Biochemist: The site on YmcA, a regulator of sporulation, competence and biofilm development in Bacillaceae, is a helical surface where hydrophobic side chains lie among acids, lysines and amides. How does a nanobody cover the greasy parts without burying polar groups that have no partner?

The target sequence is: MAYSKEEILNKVEEITNRLDQLEEVERYKALEARLNENQKVKDLIEEIKKLQKQAVNLQAYGKVNAVKEIDQKIDAIQAEIDAIPIVDEFKSTQVVVNDLLQTLMSNIDVKVNEKFRAIE

The starting nanobody is: ELQLVESGGGLVQAGGSLTVSCAASGRFFILYPLGWSRQAPGKERELVAGIKRSGLAYYADSVKGRFTISRDNAKNTLYLQMNSLKPEDTAMYYCAAGWLSSDGYENLESYDYWGQGTQVTVSG

A model of the two together, with the target as the first chain:
């Protein structure tokens, strides 16, 4: 029961890729937990929520210029959030994890559709 | 763990209406500018509508006045209400979110996350 050199190298690469994906998911989870507990981020998000509620009310009353002022305030707060180092690191891991999940969901959808076509 | 899943597509007659929705998972939905793109067979993907965190909306000229984008932050859901549908609106519709480039919600390049799409077919 001997594996070729090529088969061994392929399995090592496969295992390495799976380990890297697990590490990135664990890193994402750790960063998300730290972000959820970050008081500065929490305070800034609460400020955005207050401004969003004001904007909805003003838009309903047709106050276009006031909504634009609130939009500028929200953009400034978002810039403060984006400048926090842990937020930047979180964004990077979220993109990687999201791409992984979309690939997995797409592969599942293809296999389910193939089985449905075979039944029909 | 931002996952975007579109639903609500289908077949509709010209002049009809349809709402597509996008369910998002994740605790920071409120921080994303969101959008809808579409791709018809043989054509490039185009941005249809975008919405800022403030609720300010952008619409492509081809859909302005007919489509309405909205977001429900309590439900983590993005909507596109499509009225007065035309055969030219037939396409796969994709939900999008952009965190890293949030200042440009009017451009396709401003979105970093995409859903799998929901098909809208307008007959007649």
């Amino acid at each position: 029961m001997a594996y070729s050199k090529e088969e061994i190298l392929n399995k090592v690469e496969e295992i390495t890729n799976r380990l890297d994906q697990l590490e990135e998911v664990e890193r994402y989870k750790a960063l998300e937990a730290r972000l959820n507990e970050n008081q500065k981020v929490k305070d800034l998000i609460e400020e955005i929520k207050k401004l969003q509620k004001q904007a909805v009310n003003l838009q309903a009353y047709g106050k276009v210029n006031a909504v634009k002022e609130i939009d500028q305030k929200i953009d400034a707060i978002q810039a403060e959030i984006d400048a926090i180092p842990i937020v930047d690191e979180f964004k990077s891991t979220q993109v990687v994890v999201n791409d992984l999940l979309q690939t997995l969901m797409s592969n599942i959808d293809v296999k389910v559709n193939e089985k449905f076509r075979a039944i029909e | 763990e931002l996952q975007l899943v579109e639903s609500g597509g289908g077949l509709v007659q010209a002049g009809g209406s349809l709402t597509v929705s996008c369910a998002a998972s994740g605790r920071f939905f409120i921080l994303y500018p969101l959008g809808w793109s579409r791709q018809a067979p043989g054509k490039e993907r185009e941005l249809v509508a975008g919405i800022k965190r403030s609720g300010l909306a952008y619409y492509a000229d081809s859909v302005k006045g007919r489509f309405t984008i909205s977001r429900d932050n309590a439900k983590n859901t993005l909507y596109l209400q499509m009225n007065s549908l035309k055969p030219e609106d037939t396409a796969m519709y994709y939900c999008a979110a952009g965190w890293l480039s949030s200042d440009g919600y009017e451009n396709l390049e401003s979105y970093d996350y995409w859903g799998q799409g929901t098909q809208v077919t307008v007959s007649g």

Structural biologist: I can answer only from predictions. Every structure and outcome here is computed, and none is backed by experiment. Numbering runs sequentially along each chain, without an antibody scheme. Each round is compared with the baseline, the best design so far.

Biochemist: We begin in CDR1, where Ile30 rests against the target's Ile48, Lys49 and Gln52. Does Ile30→Asp damage the interface?

Structural biologist: Yes, predicted binding suffers badly. The variant has no reliable docked position, so its contacts can't be described. A short, charged side chain probably fits poorly against the hydrocarbon of target Ile48 and the Lys49 stem. The starting design remains the baseline.

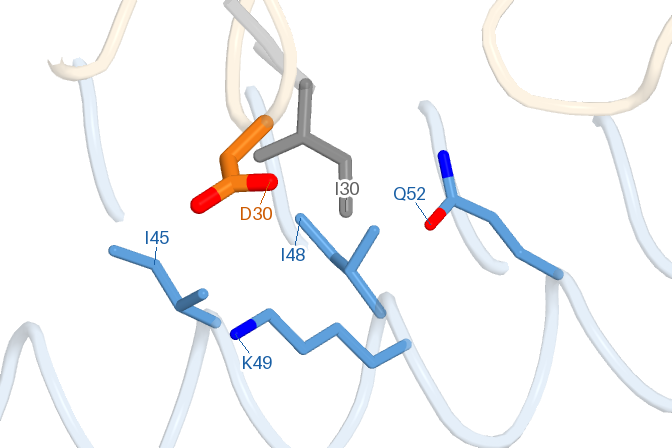
Ile30→Asp, with the old side chain gray, the new one orange, and target Ile45, Ile48, Lys49 and Gln52 blue. Dashes in these pictures mark polar contacts in a single prediction; some don't hold up in repeat predictions, and the text doesn't count them.

Biochemist: Pro33, also in CDR1, makes no consistent contact with the target. Would Pro33→Tyr be a stronger or a weaker candidate?

Structural biologist: Stronger, the prediction suggests, and it becomes the baseline. Tyr33 makes no consistent contact either, while binder Ile30, Trp99 and Tyr113 lose their packing with target Gln52, Val87 and Val95, respectively. The contacts don't explain the gain, though replacing proline could change the loop's shape.

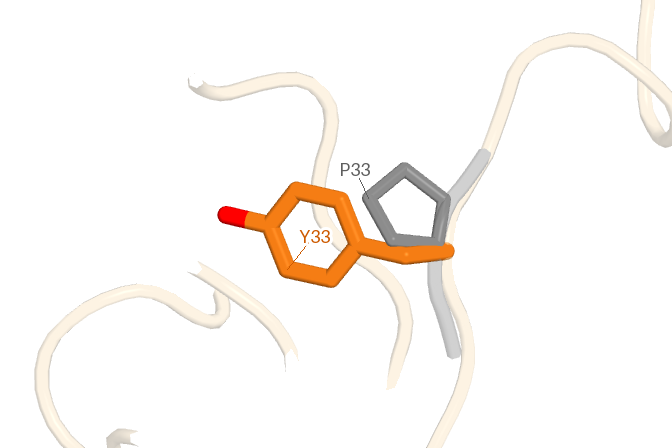
Pro33→Tyr, with no target residue close enough to draw.

Biochemist: Ile30 now touches the target's Ile48 and Lys49, and Tyr33 nothing steadily. What affinity change is expected from Ile30→Ser + Tyr33→Pro?

Structural biologist: A large predicted decrease, with no dependable pose, so both are dropped. Restoring proline makes this simply the starting design with Ser30. Since that design does dock, losing isoleucine is the likely cause. Serine and aspartate together suggest that position 30 needs hydrophobic bulk.

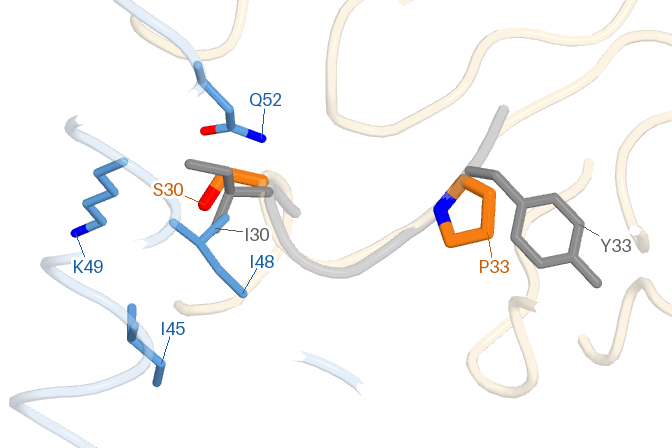
Ile30→Ser + Tyr33→Pro, with target Ile45, Ile48, Lys49 and Gln52.

Biochemist: In CDR3, Trp99 hydrogen-bonds to the target's Asp82 and lies against its Phe90 and Lys91. Does Trp99→Asp harm the interface?

Structural biologist: Yes, binding is predicted to suffer severely, and no convincing complex emerges. Aspartate removes the broad ring and its hydrogen-bond donor, and would probably put a negative charge near target Asp82.

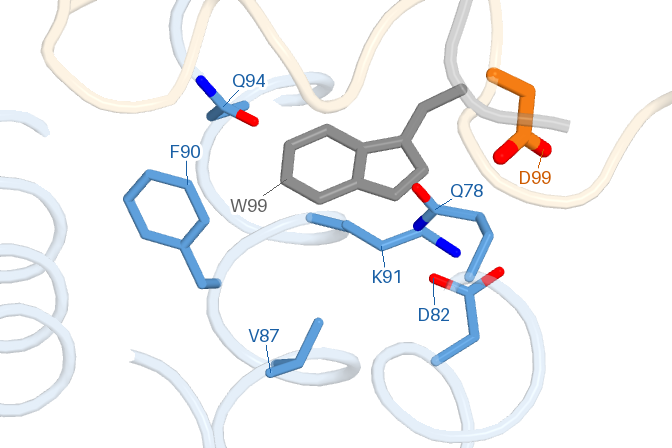
Trp99→Asp, with target residues including Asp82, Val87, Phe90 and Lys91.

Biochemist: With that same tryptophan beside target Asp82, Phe90 and Lys91, is Trp99→Arg a stronger or a weaker candidate?

Structural biologist: Far weaker, by prediction, so Trp99 stays. Again the nanobody can't be placed with confidence. Arginine could in principle pair with target Asp82, but its flexible, charged chain probably can't replace an indole against the hydrophobic surface.

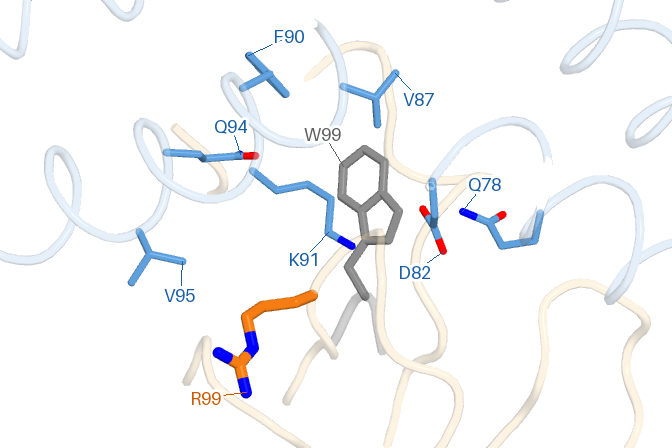
Trp99→Arg, with the variant laid onto the earlier design's pose near target Asp82, Val87, Phe90 and Lys91.

Biochemist: In CDR2, Lys52 forms salt bridges with the target's Asp71 and Asp75, and Leu56 sits against its Val67 and Asp71. How should affinity change with Lys52→Asn + Leu56→His?

Structural biologist: It is predicted to fall sharply, leaving no trustworthy pose. Neutral asparagine can't keep the salt bridges, and histidine is more polar than leucine. Either could matter, and this round doesn't separate them.

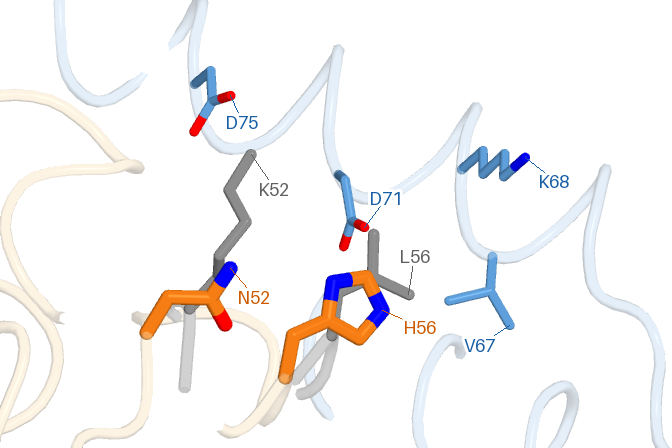
Lys52→Asn + Leu56→His, with target Val67, Lys68, Asp71 and Asp75.

Biochemist: The baseline still has Lys52 on those target aspartates and Leu56 on target Val67. Does Lys52→Trp + Leu56→His hurt the interface?

Structural biologist: Yes, modelled binding is far worse, and the pose is again unresolved. Aromatic bulk at position 52 doesn't rescue the pair. Both variants remove a positive charge from an acidic patch, a plausible cause, but both also carry His56. The original residues stay.

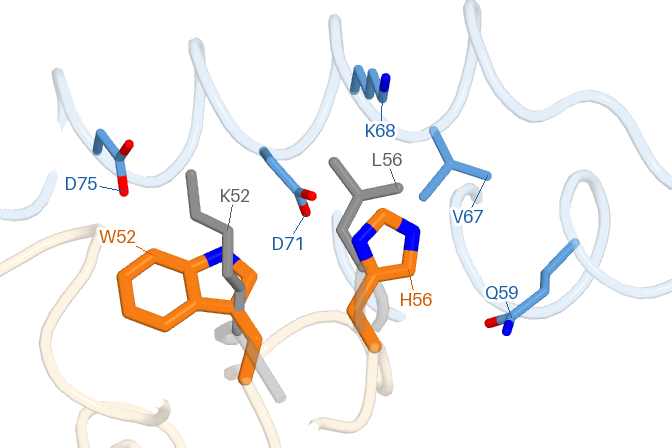
Lys52→Trp + Leu56→His, with target Gln59, Val67, Lys68, Asp71 and Asp75.

Biochemist: Leu100 in CDR3 touches target Lys91 in the starting design but has no steady partner in the baseline. Is Leu100→Lys stronger or weaker?

Structural biologist: Stronger, as computed, and it joins Tyr33 in the baseline. Lys100 has no steady partner either, but binder Leu31 gains contact with target Ile81. The benefit may be indirect, through how the loops settle.

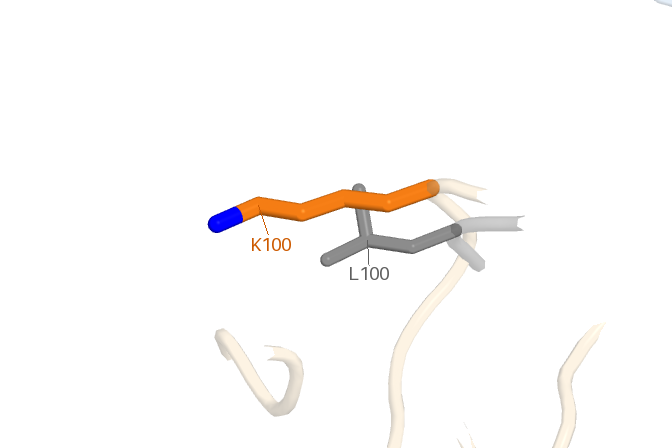
Leu100→Lys, with no target residue near enough to show.

Biochemist: Phe28 in CDR1 nestles among the target's Leu35, Ile45 and Phe90. What is the expected affinity change for Phe28→Val?

Structural biologist: A predicted decrease, so Phe28 stays. Valine only grazes target Leu35 and Asn36, and binder Arg27 loses contact with target Glu32. Although hydrophobic, valine seems too short to span the patch that the ring covers.

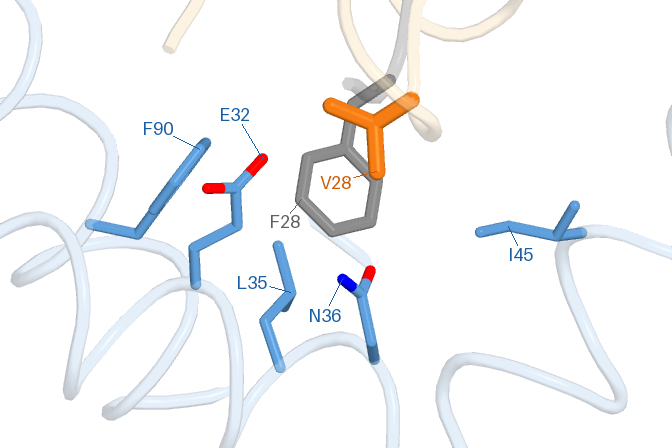
Phe28→Val, with target Glu32, Leu35, Asn36, Ile45 and Phe90.

Biochemist: Leu31 in CDR1 contacts the target's Ile45 and Ile81, and Leu56 its Val67 and Asp71. Would Leu31→Asn + Leu56→Arg damage the interface?

Structural biologist: No, predicted binding holds about level, and the baseline is unchanged. Asn31 hydrogen-bonds to target Gln78, while Arg56 leaves target Val67 and forms a salt bridge with Asp71. Binder Ile30 also reaches target Ile45. The new interactions may roughly repay the lost hydrophobic packing.

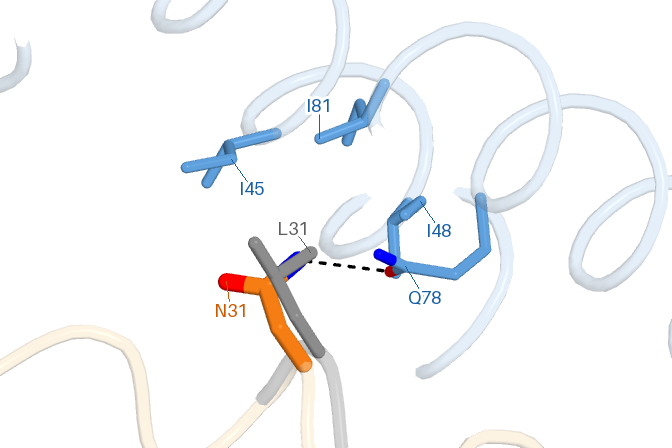
Leu31→Asn, with target Ile45, Ile48, Gln78 and Ile81.

Biochemist: Glu106 in CDR3 has no regular contact with the target. Would Glu106→Arg make a stronger or a weaker candidate?

Structural biologist: Neither; it is predicted to be about equivalent and isn't adopted here. Arg106 finds no regular partner either, which probably explains why reversing the charge matters so little.

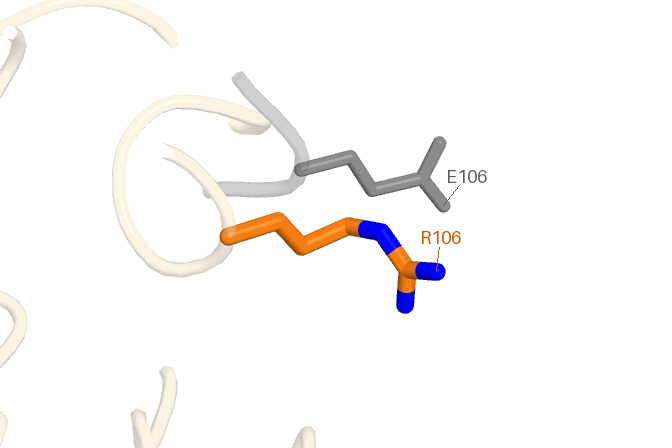
Glu106→Arg, with no target residue within drawing range.

Biochemist: Tyr113 in CDR3 lies along the target's Gln94 and Val95, and Leu56 still meets its Val67 and Asp71. What should Leu56→Arg + Tyr113→Thr do to affinity?

Structural biologist: Lower it, the prediction says, so neither is kept. Arg56 again pairs with target Asp71, but Thr113 merely brushes target Asn98. Because Arg56 is tolerated alongside Asn31, I suspect the missing tyrosine ring, though neither mutation appears alone.

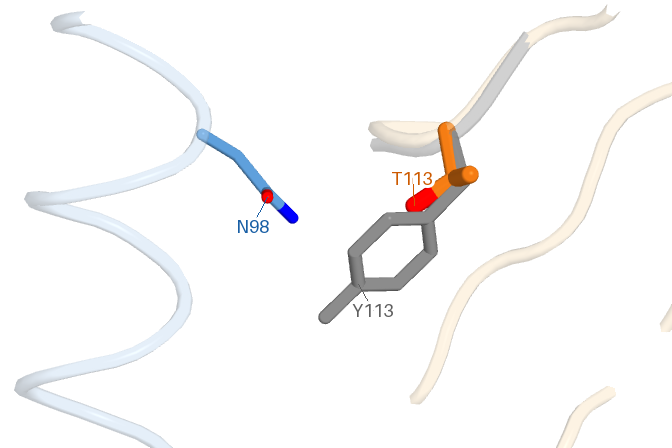
Tyr113→Thr beside target Asn98, with the old binder laid onto the new pose.

Biochemist: Leu31 leans on the target's Ile45 and Ile81, and Ser102 in CDR3 on its Asp75. Does Leu31→His + Ser102→Gly weaken the interface?

Structural biologist: No, binding is expected to hold, and the baseline stands. His31 keeps target Ile45 and hydrogen-bonds to Gln78, while Gly102 scarcely reaches target Asp75. Binder Arg53 loses its own bond to that glutamine, and binder Phe28 shifts from target Ile45 to Glu32. Gains and losses appear to cancel.

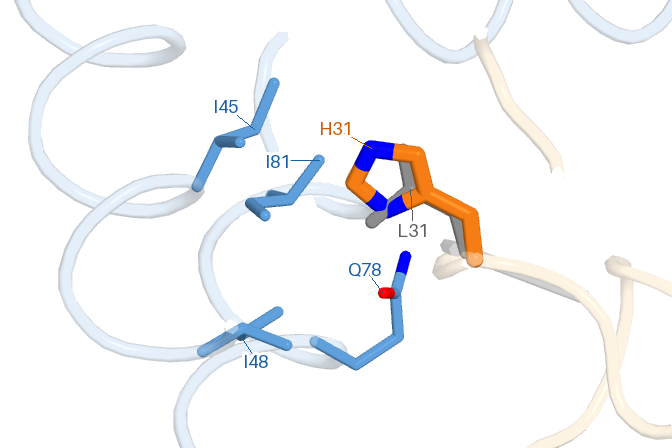
Leu31→His, with target Ile45, Ile48, Gln78 and Ile81.

Biochemist: Back to Leu56, against the target's Val67 and Asp71. Is Leu56→Ile stronger or weaker?

Structural biologist: Neither; modelled binding is much the same, so leucine stays. Isoleucine touches the same target residues, suggesting that this spot tolerates a change in branching.

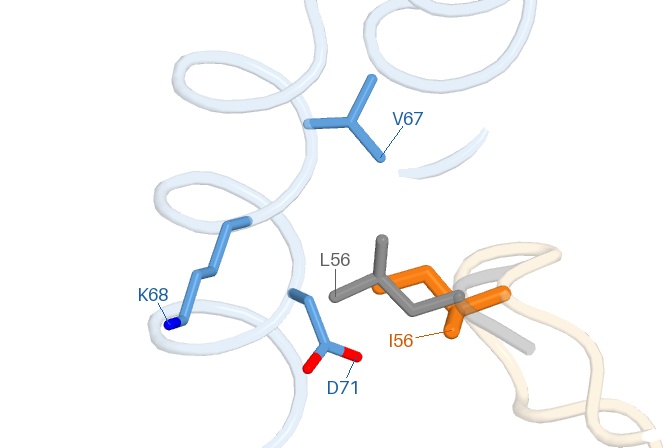
Leu56→Ile, with target Val67, Lys68 and Asp71.

Biochemist: And what affinity change is expected for Leu31→Ile, where leucine spans the target's Ile45 and Ile81?

Structural biologist: A computed decrease, so Leu31 remains. Ile31 keeps target Ile45 but misses Ile81, although binder Trp99 gains target Val87. Asparagine and histidine also miss Ile81, but each offers target Gln78 a side-chain hydrogen bond. Isoleucine, branched nearer the backbone, seems to lose the reach without that compensation.

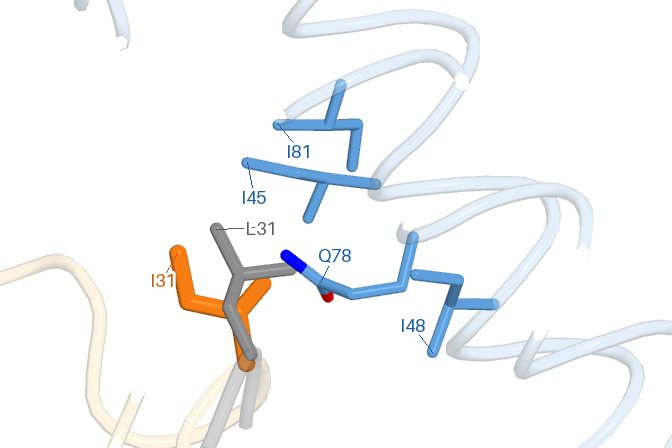
Leu31→Ile, with target Ile45, Ile48, Gln78 and Ile81.

Biochemist: Trp99 bonds to the target's Asp82, covers its Phe90 and Lys91, and has a backbone hydrogen bond with that lysine. Does Trp99→Phe damage the interface?

Structural biologist: Yes, predicted binding suffers, though less than with aspartate or arginine, and tryptophan stays. Phe99 keeps both interactions with target Lys91 and touches Gln94, but loses Asp82 and Phe90. Binder Asp103 also comes close to target Asp75, a possible repulsion. An aromatic ring seems to preserve docking, while the indole adds reach and a donor.

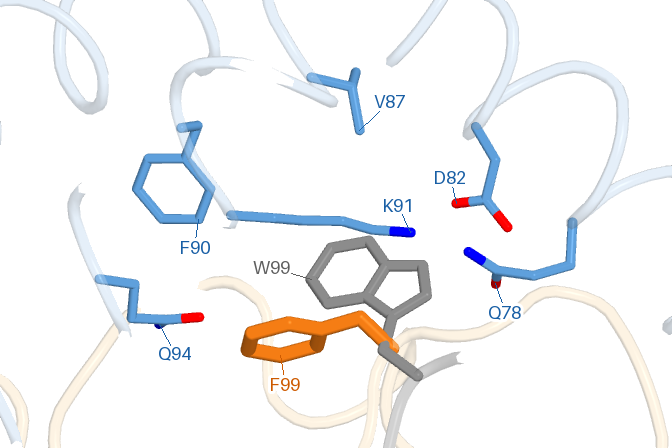
Trp99→Phe, with target residues including Asp82, Phe90, Lys91 and Gln94.

Biochemist: Arg53 in CDR2 lies against target Gln78 and hydrogen-bonds to it, while Glu106 has no steady partner. Would Arg53→Asn + Glu106→Arg be stronger or weaker?

Structural biologist: Stronger, by prediction, and both enter the baseline. Asn53 keeps the bond to target Gln78, and Arg106 remains without a steady contact. Binder Leu31 gains a backbone hydrogen bond with that glutamine, and Trp99 picks up target Val87. Since Glu106→Arg alone changes little, Asn53 is the likelier contributor, perhaps because its shorter chain lets the neighbouring loop settle. A joint effect remains possible.

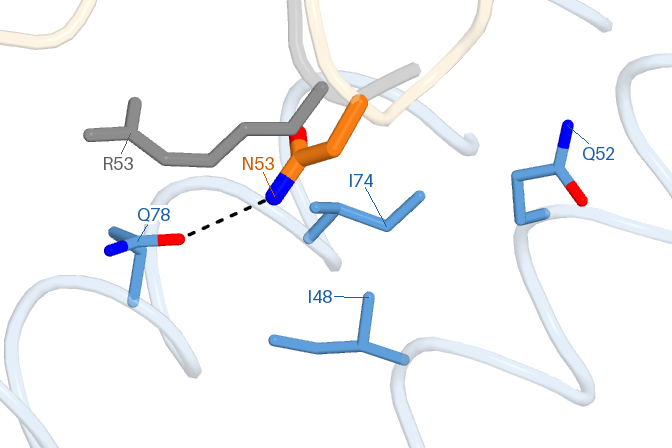
Arg53→Asn, with target Ile48, Gln52, Ile74 and Gln78.

Biochemist: Which design comes out best overall?

Structural biologist: The one carrying Pro33→Tyr + Arg53→Asn + Leu100→Lys + Glu106→Arg. Its predicted binding is far better than the starting design's, although confidence in the interface is only moderate.

Its sequence is: ELQLVESGGGLVQAGGSLTVSCAASGRFFILYYLGWSRQAPGKERELVAGIKNSGLAYYADSVKGRFTISRDNAKNTLYLQMNSLKPEDTAMYYCAAGWKSSDGYRNLESYDYWGQGTQVTVSG

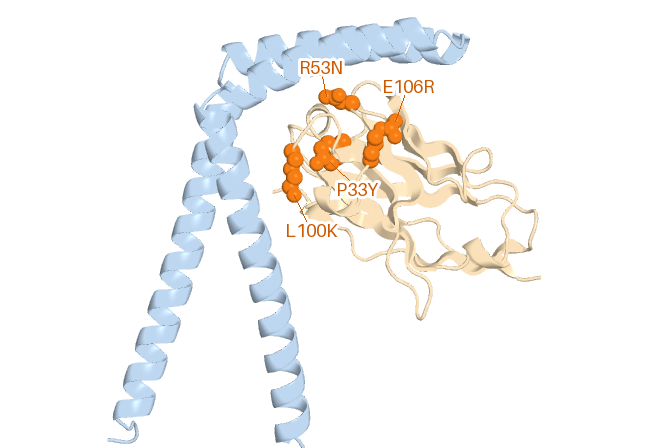
The whole final complex, with the target pale blue, the binder pale orange, and side chains that differ from the start as orange spheres.

Biochemist: So what does this target want from a binder?

Structural biologist: The predictions favor well-fitted hydrophobic side chains bordered by polar partners. In CDR1, that means a ring at position 28 for target Leu35, Ile45 and Phe90, and aliphatic bulk at 30 for target Ile48 and Lys49. Position 31 suits leucine reaching target Ile81, with side chains that bond to target Gln78 tolerated in the pairs tried. In CDR3, tryptophan at 99 both covers target Phe90 and bonds to Asp82, and tyrosine at 113 probably helps along target Gln94.

In CDR2, they favor keeping Lys52 at the target's Asp71 and Asp75, together with leucine or isoleucine at 56 against its Val67, and probably a compact amide at 53 for its Gln78. Binder Tyr33 and Lys100 are also favored despite having no steady target contact.

They argue against small polar residues at binder position 30, either charge or a smaller ring at 99, valine at 28 and isoleucine at 31. The combinations that remove Lys52 or Tyr113 are also best avoided.